# A nanobody on the helical face of a YlbF family regulator

The surface this nanobody covers is mostly helix, with leucine, isoleucine and tyrosine side chains set among charged and polar ones. It belongs to a YlbF family regulator from a Lachnospiraceae bacterium, and the sequence may represent just one domain.

Target: MSSIQKSTEDLIESVKSGAAYRRYRKCEKALKKYPGLSEKLDKLRGDIYRLYDGSNSEELLENTEELQRMYQEMHKIPEVNAYLEAETELILQVRNIYRRLVGEVGIEPPDM

Starting nanobody: QVQLVETGGGLVQTGGSLRLSCKASGRTSDISIMGWFRQAPGKERDFVAKIYWKNDSTTYADSVKGRFTISRDNASNMVYLLMNNLKPEDTAVYYCAAIVIAMRGGIPHEFGVYWGQGTQVTVSS

Binding is judged here by interface scores from predicted structures, so structures and outcomes alike are computed, not measured. Numbering runs sequentially along each chain and follows no antibody scheme.

At the outset, the binder's CDR3 loop lies across target I48, Y49, L51 and Y52 and reaches toward Y71 and I91, while its framework meets the target helix carrying L61 and E65. Every candidate mutates the current lead, which at first is the starting nanobody.

## CDR3 and the helices beneath it

The first candidate, V113L, scores level with the current lead and is not kept. The binder's valine, at the end of CDR3, rests on target T64 and Q68, and its backbone hydrogen-bonds to Q68. Leucine reaches target E65 as well but lacks that bond, an exchange that may roughly cancel.

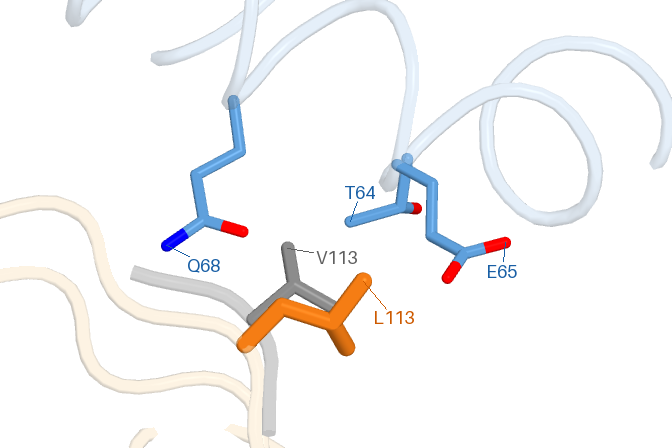
V113L beside target T64, E65 and Q68, with the old side chain gray, the new one orange and target residues blue. Dashes in these pictures mark polar contacts in a single prediction; the description keeps to bonds found in a majority of the models.

S32L in CDR1, paired with R104Q in CDR3, scores below the current lead. Leucine turns a glancing contact with target Y52 into real packing, and glutamine lies against target L92 where arginine lay against T88. Meanwhile binder I33 loses target L51. Giving up that hydrophobic contact may matter, but the two mutations cannot be separated.

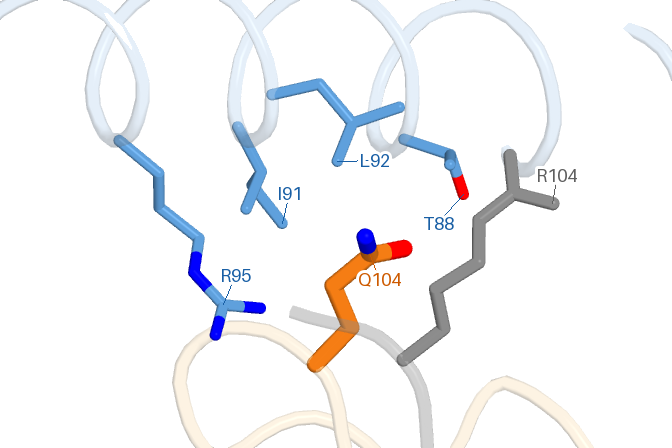
R104Q with target T88, I91, L92 and R95.

With M103G, the score falls far below that of the current lead. The binder's methionine lies against the rings of target Y49 and Y52, whereas glycine keeps no lasting contact. A flexible, nonpolar chain suits aromatic faces, and removing it probably uncovers them and may also loosen CDR3.

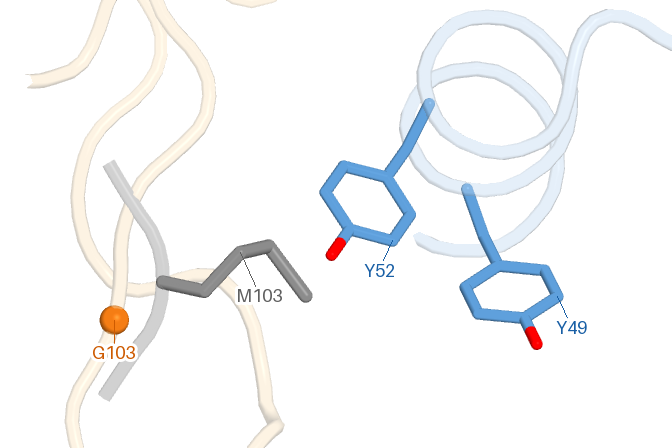
M103G next to target Y49 and Y52.

R104F together with G112N scores above the current lead and replaces it. Where arginine touched target T88, phenylalanine settles against I91, V94 and R95, a surface whose hydrocarbon parts suit an aromatic ring. Asparagine has no stable contact, and the old glycine only grazed target Q68. Elsewhere, binder F37, I99 and P108 gain packing while H109 and W115 lose hydrogen bonds. The ring is a plausible source of the gain, though neither mutation is tested alone.

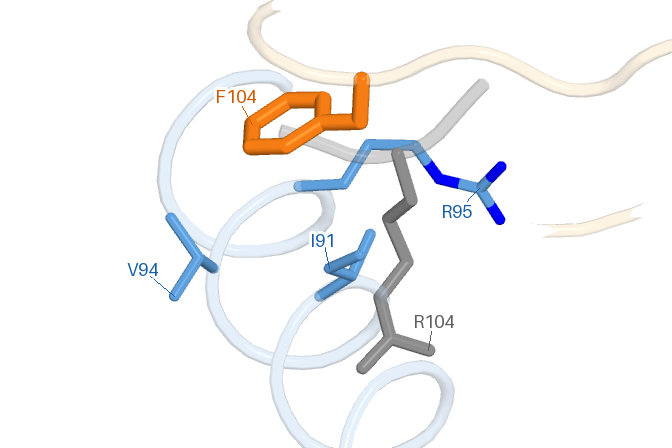
R104F with target I91, V94 and R95, the old binder laid onto the new pose.

V113L, tried on this new background, again scores on a par with the current lead, so valine stays. As before, leucine adds target E65 and gives up the backbone bond to Q68. Binder F111 now makes such a bond, while F37 leaves target T64. The larger side chain seems to bring no net benefit.

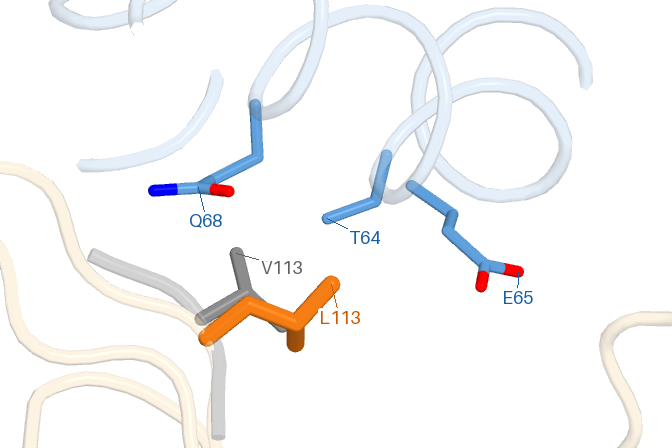
V113L on the new background, with target T64, E65 and Q68.

The candidate combining M103E and F104Y scores below the current lead. Glutamate still lies against target Y49 and Y52 and adds a hydrogen bond to Y52, while tyrosine keeps phenylalanine's partners, target I91, V94 and R95. Both mutations bring polar groups to largely nonpolar surfaces, where the cost of shedding water may outweigh the new bond.

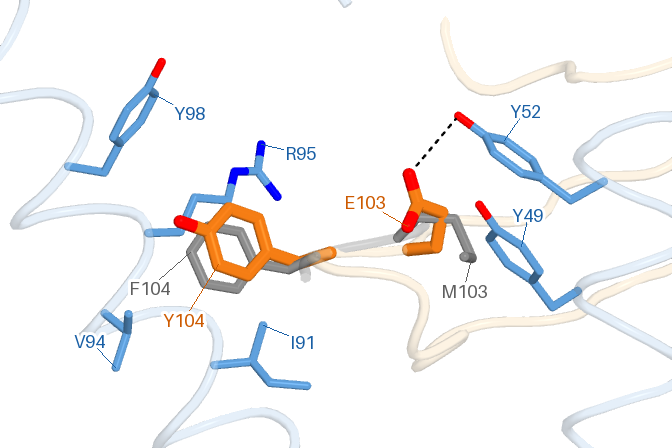
M103E and F104Y among target Y49, Y52, I91, V94, R95 and Y98.

## Around target L51 and the adjoining loop

I33T in CDR1 and E110I in CDR3 together score far below the current lead. Isoleucine 33 sits against target L51, which the smaller, more polar threonine only brushes. Binder position 110 hardly meets target Y71 with either side chain. Binder Y52 also loses its hydrogen bonds to the backbone of target L51 and G54, gaining one to that of target Y52. Disruption around L51 is a likely explanation, although E110I could contribute.

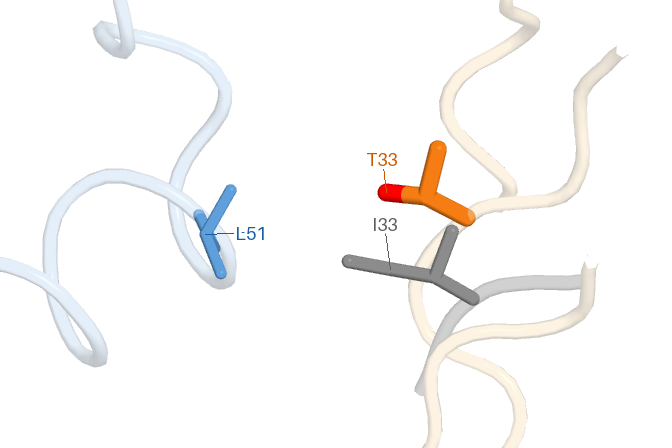
I33T beside target L51.

Combining M103F with P108W gives a score far below the current lead's. Phenylalanine keeps methionine's contacts with target Y49 and Y52. Tryptophan keeps proline's with target R45 and I48, adding Y71 and a backbone hydrogen bond to R45, while binder F111 loses target L51. These contacts do not readily explain so large a drop; the bulky rings may strain CDR3.

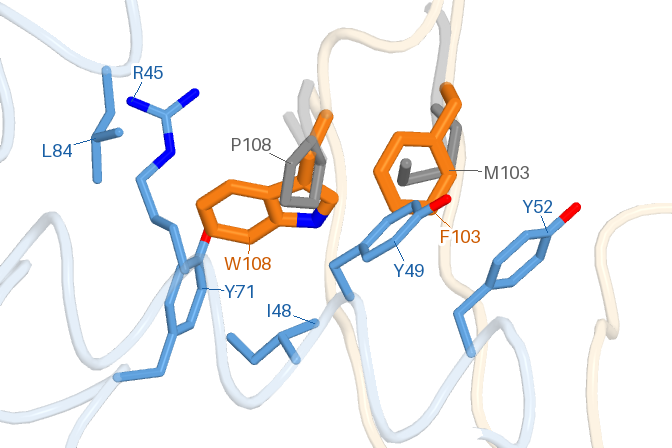
M103F and P108W with target R45, I48, Y49, Y52, Y71 and L84.

The CDR2 pair Y52H and S57R scores above the current lead and takes its place. The pose shifts. Histidine retains the tyrosine's hydrogen bond to the backbone of target L51, but drops the one to G54 and packs against L61 instead of Y52 and G54. Arginine bonds to the backbone of target N56, where serine had no regular partner. Binder I33 moves from target L51 to L61 and T64, and binder R45 loses its salt bridge to target E65. Loops leave backbone groups exposed, which may suit arginine's long donor side chain, but the gain belongs to the pair.

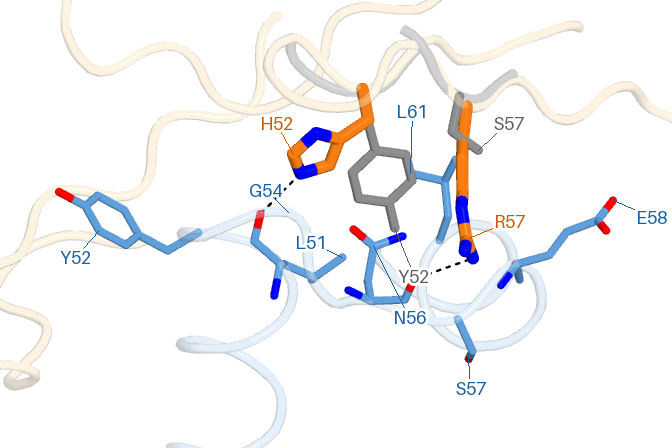
Y52H and S57R with target L51, Y52, G54, N56, S57, E58 and L61, the old binder laid onto the new pose.

R57Y with F111E scores far below the current lead. This candidate cannot be placed on the target with confidence, so only the old contacts are informative. Binder R57 bonded to the backbone of target N56, and F111 nestled among target I48, L67, Q68 and Y71. A carboxylate probably fits that largely hydrophobic site poorly, though losing the arginine may also count.

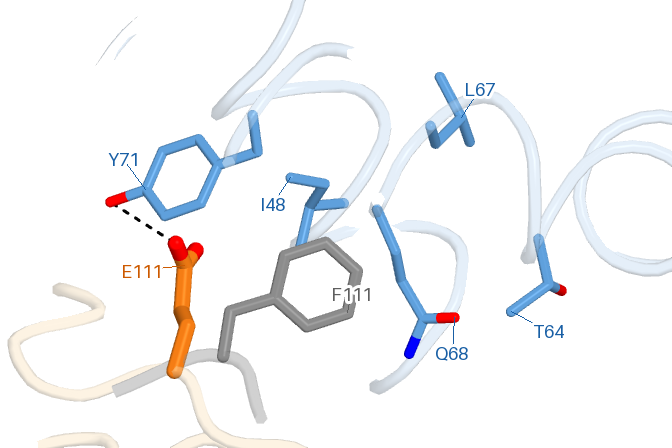
F111E with target I48, T64, L67, Q68 and Y71.

On its own, H109L in CDR3 scores above the current lead and is carried forward. Histidine touched target T88 and L92, whereas leucine touches only L92. Binder H52 gains packing on target G54, while binder K50 and N55 each lose a contact. Matching leucine with leucine, in place of a polar ring, may count for more than the breadth of contact.

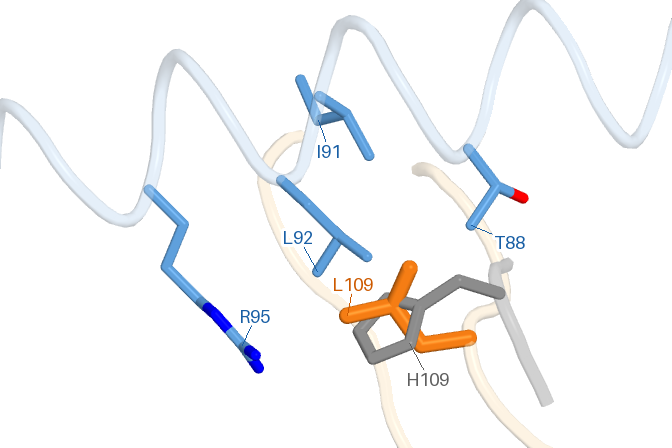
H109L near target T88, I91, L92 and R95.

## The rim of the interface and the patch at target I48

K50R in CDR2, made alongside I101T in CDR3, scores below the current lead. Arginine preserves lysine's salt bridge to target E65 and its hydrogen bond to the backbone of L61, but merely packs against E62, whose backbone lysine also bonded. Threonine keeps only target Y52 from isoleucine's partners, I48, L51 and Y52. Either the lost bond or the thinner hydrophobic cover could be responsible.

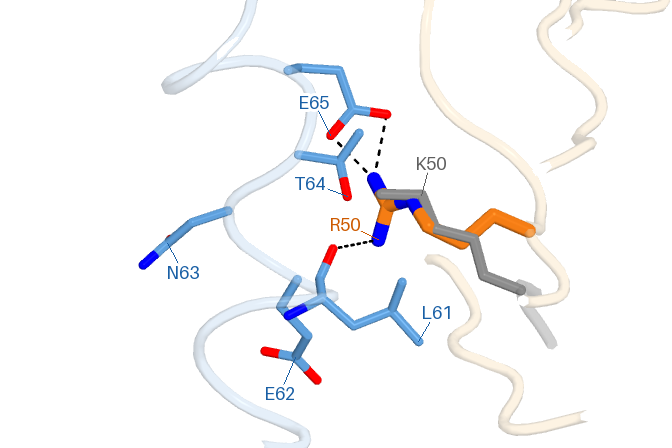
K50R with target L61, E62, N63, T64 and E65.

The next candidate, I101L, scores far below the current lead. Leucine meets the same target residues as isoleucine: I48, L51 and Y52. Farther away, however, binder K50 loses its salt bridge to target E65, and binder K54 its hydrogen bond to the backbone of target Y52. The two isomers branch at different carbons, so shape may be what positions the neighboring loops.

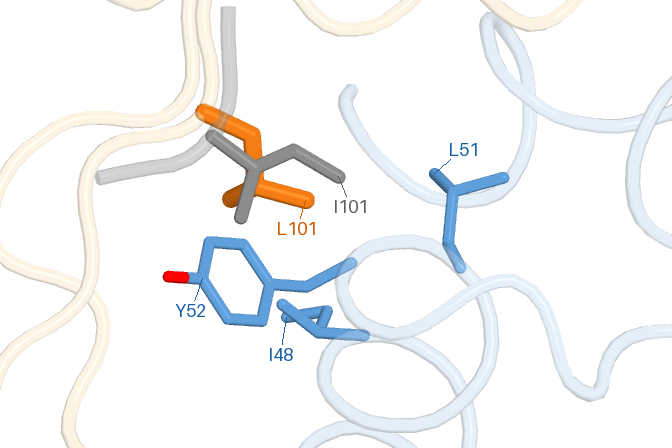
I101L against target I48, L51 and Y52.

K54I in CDR2 scores about even with the current lead, which stays unchanged. Lysine rests on target Y52 and D53 and bonds to the backbone of Y52, while isoleucine keeps only the contact with D53. The lysine's extra interactions appear to add little, perhaps because water competes for them.

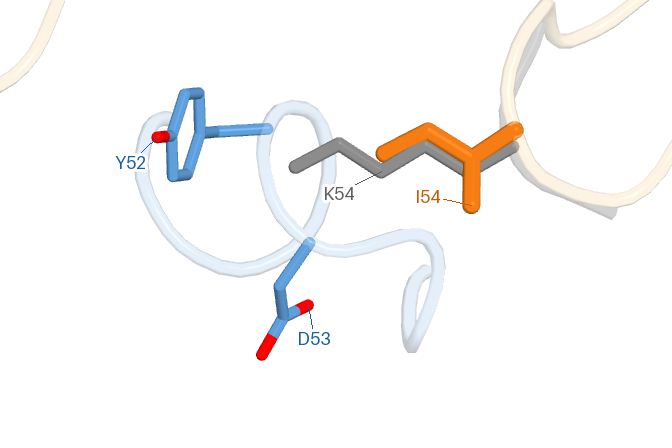
K54I beside target Y52 and D53.

For R27Y in CDR1, the score is much the same as the current lead's, and arginine is retained. Neither side chain holds a contact with the target, which is consistent with a position outside the interface.

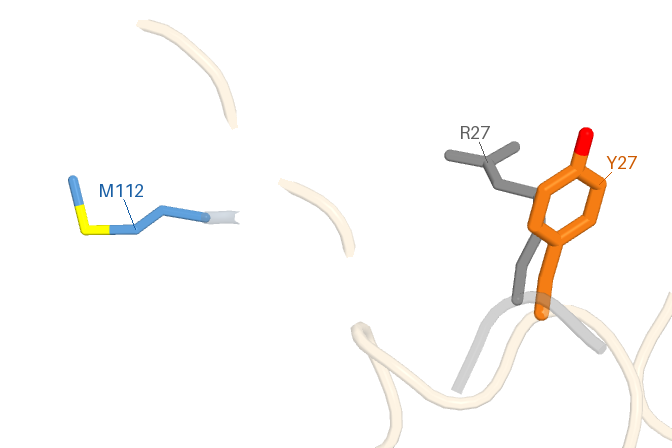
R27Y with target M112.

P108F lands far below the current lead in score. Phenylalanine keeps proline's contacts with target R45 and I48 and adds Y49, but binder H52, K54 and F111 each lose some packing, even as other CDR2 contacts appear. Like the earlier tryptophan, it suggests that a large ring cannot substitute for proline, which is compact and restrains the backbone.

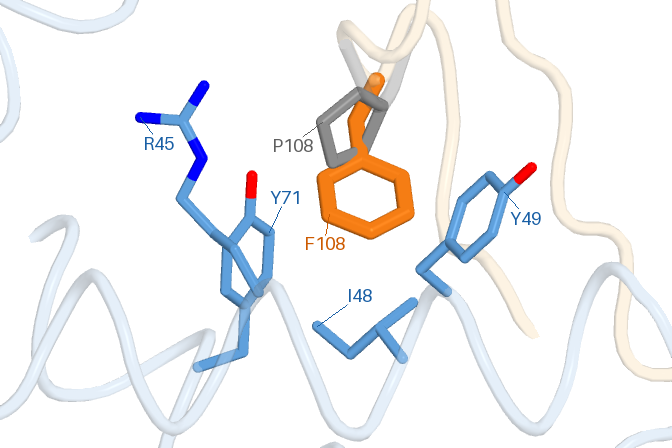
P108F among target R45, I48, Y49 and Y71.

## The interface as a whole

The best design carries Y52H, S57R, R104F, H109L and G112N. It scores far above the starting nanobody, and its interface is predicted with confidence.

Final nanobody: QVQLVETGGGLVQTGGSLRLSCKASGRTSDISIMGWFRQAPGKERDFVAKIHWKNDRTTYADSVKGRFTISRDNASNMVYLLMNNLKPEDTAVYYCAAIVIAMFGGIPLEFNVYWGQGTQVTVSS

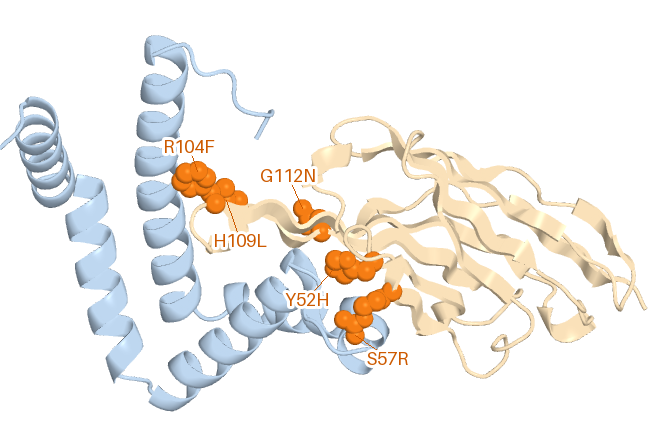
The final complex, with the target pale blue, the binder pale orange and the side chains that differ from the start as orange spheres.

The predictions favor a well-fitted hydrophobic CDR3. Binder I101 and M103 cover the patch formed by target I48, Y49, L51 and Y52, and P108 sits against target R45 and I48. Binder F111 lies among target I48, L67 and Y71, F104 rests on target I91, V94, R95 and Y98, and L109 meets target L92. Single mutations support isoleucine at 101, methionine at 103, proline at 108 and leucine at 109, while the evidence for the phenylalanines comes from paired changes.

Beside this core, the favored design keeps a nonpolar I33 against target L51, L61 and T64. It offers hydrogen-bond donors to the target backbone through K50, H52 and R57, with K50 also pairing with target E65. Binder positions 27, 54 and 113 tolerate the substitutions tried.

For predicted binding, the changes to avoid are stripping the side chain from 103, moving the branch point at 101 and putting a large ring at 108. Charged or polar replacements at 33, 101, 103 and 111 also look unfavorable, though each is seen only alongside another mutation.